Side-chain chemistry at an antibody interface with Tdi1

The C-terminal domain-containing protein Tdi1, a bacterial type VI secretion system immunity protein, presents a chemically mixed site. Acidic side chains lie beside a loop of glycines and aliphatic residues, so a binder must accommodate charge, nonpolar surface and exposed backbone within one footprint, while compensating for the water it displaces.

The target sequence is: MDIIKELNESWGWAGLQALEVVGENDFGNLIIKDVQGRYWRLMPEECSCAVVASDRQALDVLSADQDFLQDWHMAGLTKIAREHCGPLTEGRKYCLKIPGVLGGEYKAENLASAPLHELIRLSGDVARQMQDLPDGAQVKLNVVD

The starting antibody Fv is: VH: QVQLQESGPGLVKPSETLSLTCTVSGFTGKFLFVHWVRQAPGKGLEWLGVILNDIVLSYNTPFTSRLTISVDTSKNQFSLKLSSVTAADTAVYYCARFNSRAFDHWGQGTLVTVSS VL: EIVLTQSPDFQSVTPKEKVTITCRASQSIMRFLHWYQQKPDQSPKLLIKHRSELVSGIPSRFSGSGSGTDFTLTINSLEAEDAATYYCQQSFVSPRTFGQGTKLEIK

Backbone model:
């Protein structure tokens, strides 16, 4: 499956071993089950992918939380994106032209759409480049390149 | 661990230019966001602007005509210059590292007093 | 510009009590609300990012909640060392803005 392969290639460095996508929204946020039965949330617009539930029961609790649901649906931003960019076509998701981690703002002029697999790849690449090194590390990333 | 340290003169005369530096150490990533924030005595925090590596992204609107943020990338040394200062510019000035949309590391701050 | 309004401005509190500080945004900022603690003569310290993510090393008695325009910082079982000024801050759009602050004093 191209999406699972892309997730593992683009986010594997963060410890993701994707097995199944179990949810998605119009901004390409994904809920991803890993091989250990944990659930991750990918947020391409913020270049973030992290565990949000340790098992299915925890995911079910999270899915009933009104604060989570409001944040997950992104309804207000999606309405603006549909008005500015038009309805999504097959395989595409709304996105920020400039991701939030790079200074991008949540406004109409910074909204676009792109294929989901591109959002997964680009967000993973940006996130990898944004991570800090552990304490005590001495400039080893610069040497590797 | 990322560390930030502000430095500069503590006293500046009215109408002159306030000039500060922020030295960043312990950063090993590719994208370094440095923000400047100030706090007048007994008052709240006021955001001034942001630079990403060597590109200024934004200044707060009231300061656009007076404020310059720059960097010497060979030293990871950021500069703030605020021209035509008045007593209203008396404040503790901070530099801060922006990561995941929050200011996760702050310098200790340096007090600048604008007085004749 | 997004205005953040904190409540209360001041609160005198007894150790072990639960303390609630609110922050209201002038428009929706989604989850992009962060909380800082500032003790006298110190720089601000990040406690919570993205409304509810506790920063590593911050005691678990601190928590955040809310979404959109209404946000809450909660301190369960206040400790004497928690006497400080607390600021909310939004990173949804430029300019970045802070709330006016909430000062907590012991007793």
């Amino acid at each position: 499956m191209d999406i699972i392969k892309e997730l593992n290639e683009s986010w594997g460095w963060a410890g993701l071993q994707a097995l199944e996508v179990v949810g998605e929204n119009d901004f390409g946020n994904l809920i991803i089950k890993d091989v250990q039965g944990r659930y991750w949330r990918l947020m391409p617009e913020e270049c973030s992918c992290a565990v949000v539930a340790s098992d299915r029961q925890a995911l079910d609790v999270l899915s009933a939380d009104q604060d989570f649901l409001q944040d997950w649906h992104m309804a207000g931003l999606t309405k603006i994106a549909r008005e500015h960019c038009g309805p999504l076509t097959e395989g595409r998701k709304y996105c920020l032209k400039i991701p939030g981690v790079l200074g991008g703002e949540y406004k109409a002029e910074n909204l676009a759409s792109a294929p989901l697999h591109e959002l997964i790849r680009l967000s993973g690449d940006v996130a990898r480049q944004m991570q800090d090194l552990p304490d005590g590390a001495q400039v080893k990333l610069n040497v590797v390149d | 661990q990322v560390q930030l340290q502000e430095s500069g003169p503590g006293l500046v005369k009215p109408s002159e230019t306030l000039s500060l530096t922020c030295t960043v150490s312990g950063f090993t990533g590719k994208f370094l966001f440095v923000h400047w924030v100030r706090q007048a005595p007994g008052k709240g925090l006021e955001w001034l602007g942001v630079i990403l590596n060597d590109i200024v992204l934004s200044y707060n609107t009231p300061f656009t005509s007076r404020l310059t943020i720059s960097v010497d990338t060979s030293k990871n040394q950021f500069s703030l210059k605020l021209s035509s200062v008045t007593a209203a510019d008396t404040a503790v000035y901070y530099c801060a590292r922006f990561n995941s949309r929050a200011f996760d590391h702050w310098g200790q701050g340096t007090l600048v007093t604008v007085s004749s | 510009e997004i205005v953040l309004t904190q409540s209360p401005d001041f609160q005198s509190v007894t150790p072990k009590e639960k303390v609630t500080i609110t922050c209201r945004a002038s428009q929706s900022i989604m989850r992009f609300l962060h909380w800082y603690q500032q003790k006298p003569d110190q720089s601000p310290k990040l406690l919570i990012k993205h409304r509810s993510e506790l920063v590593s090393g911050i005691p678990s008695r601190f928590s955040g909640s809310g979404s959109g325009t209404d946000f809450t910082l909660t301190i369960n079982s206040l400790e004497a060392e928690d006497a400080a000024t607390y600021y909310c801050q939004q990173s949804f759009v430029s300019p970045r803005t802070f709330g006016q602050g909430t000062k907590l004093e012991i007793k």

All structures and binding effects described here are computed rather than measured, and may be mistaken. Binder residues carry the prefix H: or L: for the heavy or light chain, and target residues carry none. Numbering is sequential along each chain. Each trial is compared with the parent sequence, the best design up to that point.

The first trial combines H:F31H and H:R101Y. In CDR-H1, H:Phe31 rests against Leu102, Gln129 and Met130. In CDR-H3, H:Arg101 contacts Gly100 and Tyr106, forms a salt bridge with Glu46 and hydrogen-bonds to the Gly104 backbone. Predicted binding is weaker. The variant cannot be placed reliably on the target, and the loss cannot be assigned to either mutation alone.

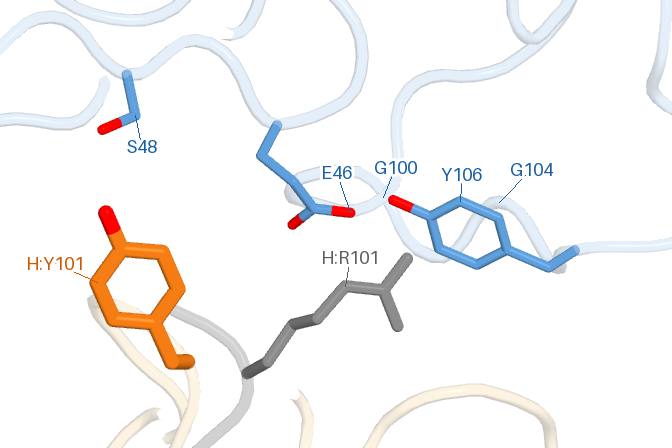
H:R101Y is overlaid on the parent pose near Glu46, Gly100, Gly104 and Tyr106, with the old side chain gray, the new one orange and target residues blue. These views use one predicted model apiece and draw its polar contacts as dashes; the text counts only contacts that most of the models share.

The second trial, L:V93Y, replaces a CDR-L3 valine that lies against Glu105. This variant underperforms in silico. No dependable pose emerges, so it is only an inference that the aromatic ring is too bulky for this position.

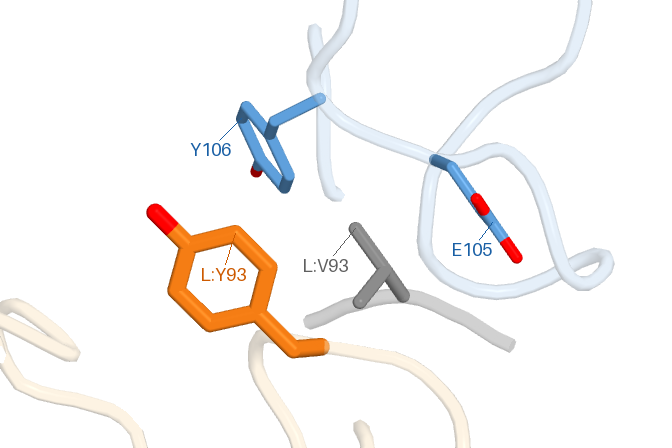
L:V93Y is shown with Glu105 and Tyr106.

The third trial makes L:R31Q in CDR-L1. The arginine touches Met43 and forms salt bridges with Glu45 and Asp71, although it also sits near the like-charged Arg41. Predicted binding weakens. The new geometry is uncertain, but a neutral amide cannot form ion pairs, which suggests that attraction to the acids outweighs repulsion from Arg41.

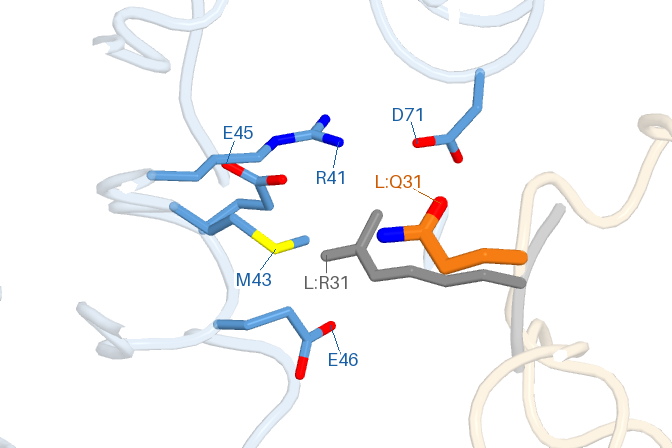
L:R31Q is shown with Arg41, Met43, Glu45 and Asp71.

The fourth trial pairs L:R31A with L:V93W, altering both the arginine that bridges Glu45 and Asp71 and the valine beside Glu105. The pair underperforms the parent sequence in silico and yields no trustworthy pose. Lost charge and added bulk would each fit the preceding results, but their shares cannot be separated.

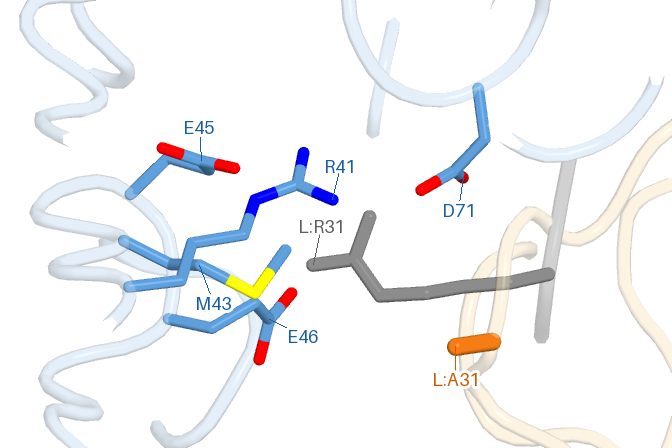
L:R31A is shown with Arg41, Met43, Glu45 and Asp71.

The fifth trial, H:R101L, removes the arginine that pairs with Glu46 and bonds to the Gly104 backbone. Predicted binding is essentially unchanged, and the starting design remains the parent sequence. Leucine only grazes Glu46 and Gly100, so the arginine seems to bring little net benefit, perhaps because its polar contacts merely repay the cost of desolvation. Losing the arginine is therefore unlikely to explain the first trial by itself.

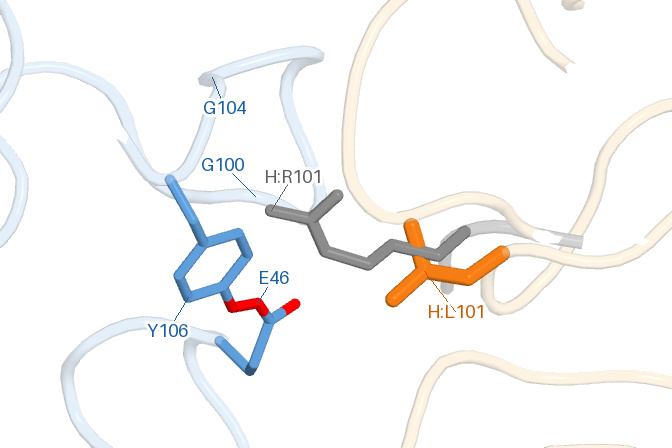
H:R101L is shown with Glu46, Gly100, Gly104 and Tyr106.

The sixth trial introduces H:F33V in CDR-H1, where phenylalanine lies against Val101 and Leu102. The variant outperforms in silico and becomes the parent sequence. Valine keeps the Leu102 contact, while H:Leu52 now reaches Leu102, H:Leu57 reaches Gly103 and H:Phe98 reaches Val101. L:Arg51 loses its contact with Asp67. The smaller side chain probably lets neighboring heavy-chain residues close around the target loop.

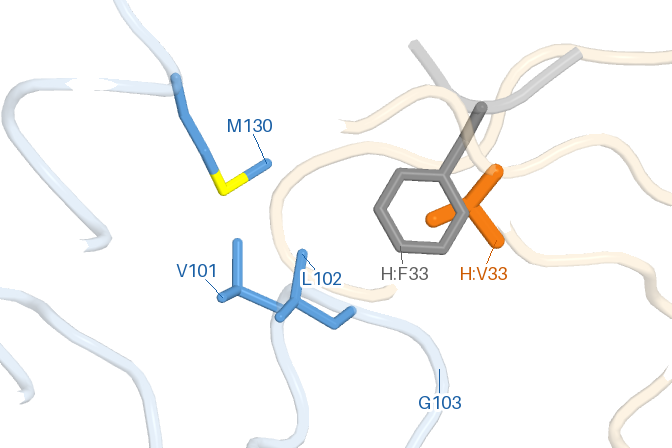
H:F33V is shown with Val101, Leu102, Gly103 and Met130.

The seventh trial, L:V93S, changes a valine that now only brushes Glu105 and Tyr106. The variant performs comparably in silico and is not retained. Serine makes a marginal contact with Glu105, the pose shifts, and H:Arg101 loses a hydrogen bond that it makes to the Gly100 backbone in the parent sequence. Taken with the aromatic variants, this suggests a position that contributes little but has limited room.

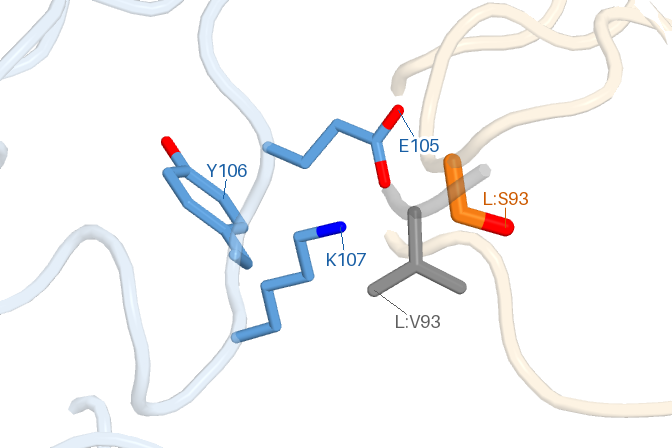
L:V93S is shown with Glu105, Tyr106 and Lys107.

The eighth trial makes H:F98Q in CDR-H3, replacing a ring that covers Val101 and Gly103. Predicted binding is stronger, and the mutation joins H:F33V in the parent sequence. Glutamine hydrogen-bonds to the backbone of Gly100 and Val101, while H:Arg101 gives up its bond to Gly100 and L:Arg31 its contact with Met43. Glycine leaves peptide groups accessible, and an amide can satisfy them where a phenyl ring cannot, which likely explains the gain.

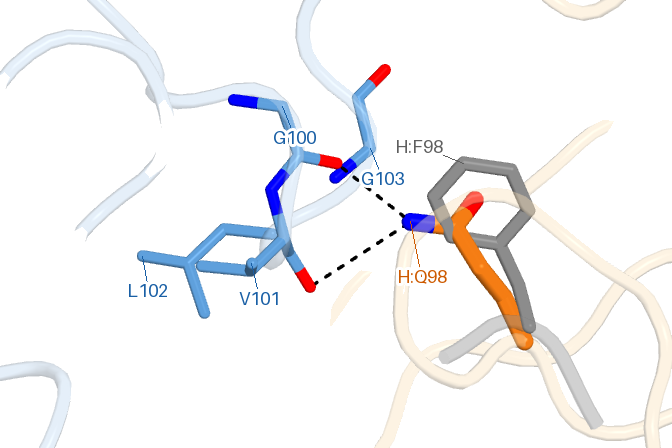
H:F98Q is shown with Gly100, Val101, Leu102 and Gly103.

The ninth trial combines H:N99R and H:R101T. H:Asn99 has no persistent target contact, whereas H:Arg101 engages Glu46, Gly100, Gly104 and Tyr106. Predicted binding is much stronger, and both mutations are carried forward. H:Arg99 forms a salt bridge with Asp132, lies along Met130 and bonds to its backbone, while H:Thr101 sits against Gly100. In the light chain, L:Ser94 trades a hydrogen bond to Glu105 for packing, L:Arg96 loses a salt bridge to Glu105, and L:Val93 leaves Tyr106. The new arginine plausibly adds an anchor while the old one is dispensable, as the fifth trial suggests, but neither mutation is tested alone.

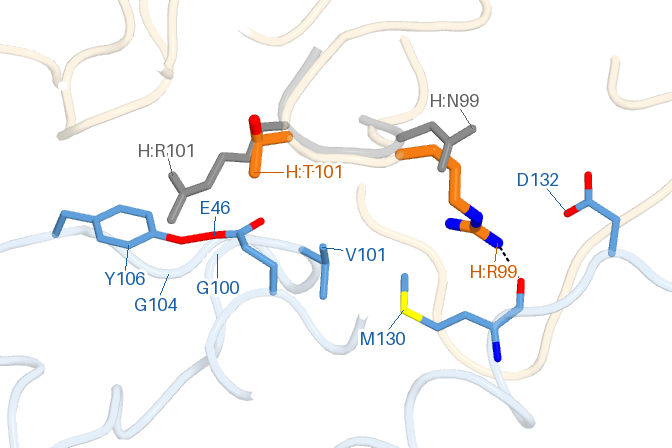
H:N99R and H:R101T are shown with Glu46, Gly100, Tyr106, Met130 and Asp132.

The tenth trial, H:K30S, alters a CDR-H1 lysine that now contacts Gln129, Val139 and Asn142 and makes main-chain hydrogen bonds with Gln129 and Asn142. Predicted binding stays about level, so lysine is kept. Serine preserves the packing and main-chain bond with Gln129 and adds a side-chain bond to it, which may offset the contacts lost with Val139 and Asn142.

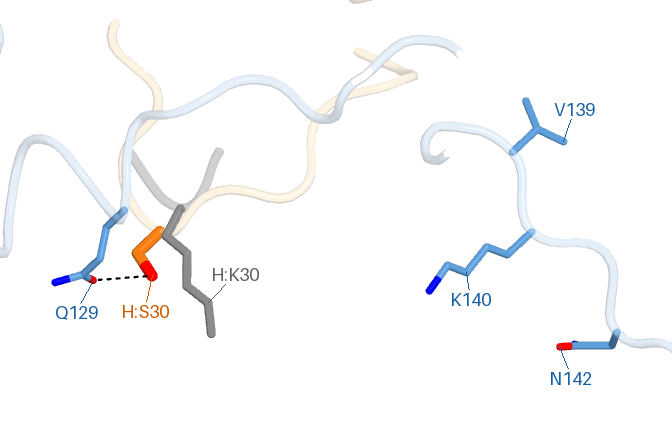
H:K30S is shown with Gln129, Val139 and Asn142.

The eleventh trial introduces H:N53Y in CDR-H2. The asparagine touches Leu141 and Val144 and hydrogen-bonds to the Asn142 backbone. In silico the variant roughly matches the parent sequence, which stands. Tyrosine finds no lasting contact, while L:Arg96 gains a bond to the Gly104 backbone. Either that bond compensates or the asparagine's contacts are worth little.

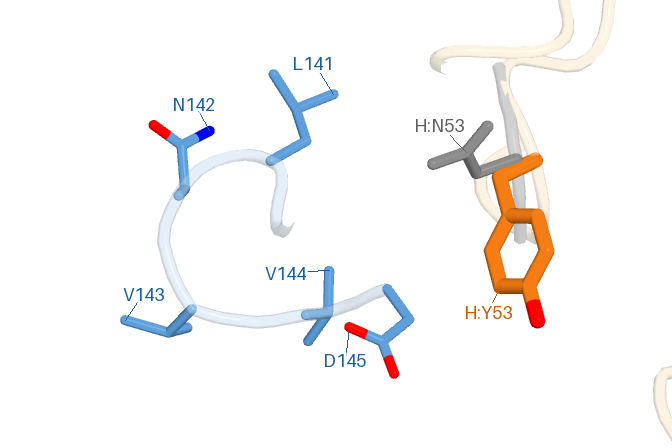
H:N53Y is shown with Leu141, Asn142 and Val144.

The twelfth trial, L:R31V, replaces the arginine that still pairs with Glu45 and Asp71. Predicted binding is weaker, and the mutation is set aside. Valine keeps contact with Asp71 but forms no salt bridge. As with glutamine and the alanine-containing variant, the likely deficit is positive charge facing this acidic patch.

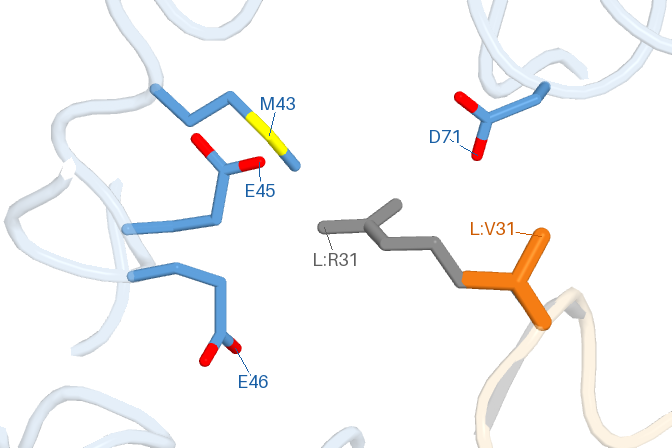
L:R31V is shown with Met43, Glu45, Glu46 and Asp71.

The thirteenth trial, H:N53T, changes the asparagine beside Leu141, Asn142 and Val144 to a small hydroxyl-bearing residue. There is no appreciable change in predicted binding, and the parent sequence is retained. Threonine makes no stable target contact, and no compensating bond appears elsewhere, which favors the view that the asparagine adds little.

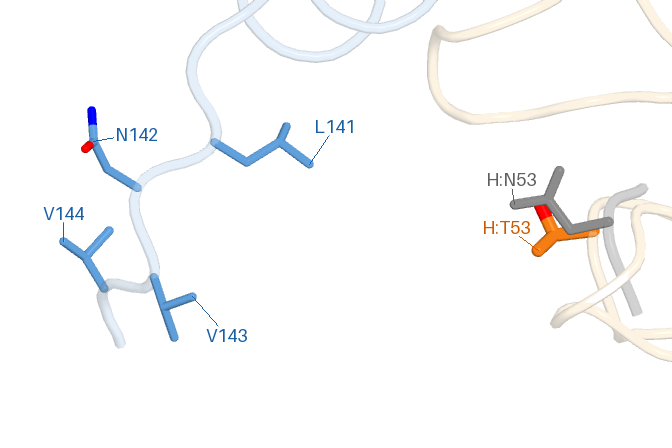
H:N53T is shown with Leu141, Asn142, Val143 and Val144.

The fourteenth trial makes H:K30N at the lysine lying against Gln129, Val139 and Asn142. The variant is on a par with the parent sequence in silico and is not adopted. Asparagine keeps the main-chain bond with Gln129, adds a side-chain bond to it and still touches Val139. Elsewhere, L:Arg96 gains a bond to the Gly104 backbone and H:Arg99 loses its salt bridge with Asp132. Position H:30 may act mainly through its backbone, and the Asp132 salt bridge alone seems unlikely to account for the ninth trial.

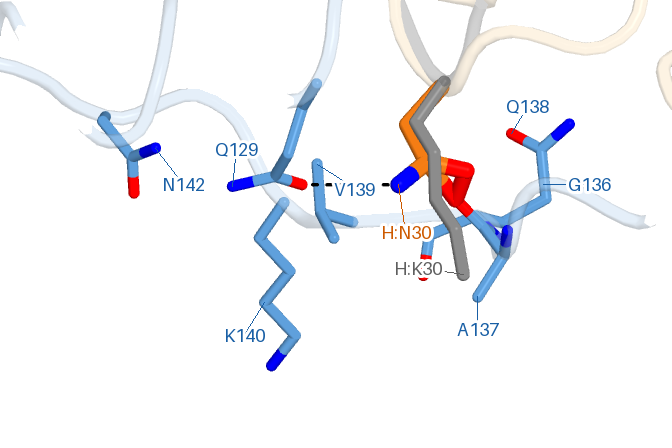
H:K30N is shown with Gln129, Val139 and Asn142.

The best design overall comes from the ninth trial and carries H:F33V, H:F98Q, H:N99R and H:R101T. Its predicted binding is much stronger than that of the starting design, and its interface is modelled with confidence.

Its sequence is: VH: QVQLQESGPGLVKPSETLSLTCTVSGFTGKFLVVHWVRQAPGKGLEWLGVILNDIVLSYNTPFTSRLTISVDTSKNQFSLKLSSVTAADTAVYYCARQRSTAFDHWGQGTLVTVSS VL: EIVLTQSPDFQSVTPKEKVTITCRASQSIMRFLHWYQQKPDQSPKLLIKHRSELVSGIPSRFSGSGSGTDFTLTINSLEAEDAATYYCQQSFVSPRTFGQGTKLEIK

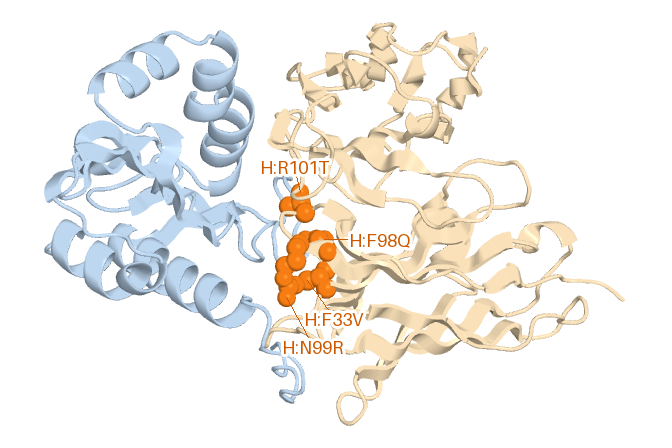
The whole final complex is shown with the target pale blue, the binder pale orange and the side chains that differ from the start as orange spheres.

The predictions favor a binder that fits closely around the target loop from Gly100 to Tyr106. This means a compact hydrophobic residue at H:33, an amide at H:98 that bonds to the loop backbone, and arginine at H:99, facing Met130 and Asp132, together with threonine at H:101. They also favor a positive side chain at L:31, opposite Glu45 and Asp71. In the model, H:Phe31 covers Leu102 and Met130, and L:Phe32 and L:Phe92 meet Tyr106, although no trial isolates these aromatic contacts. Positions H:30 and H:53 tolerate the replacements tried without predicted gain. The choices to avoid, on this computed evidence, are a neutral residue at L:31, a large aromatic at L:93, and phenylalanine at H:33 or H:98.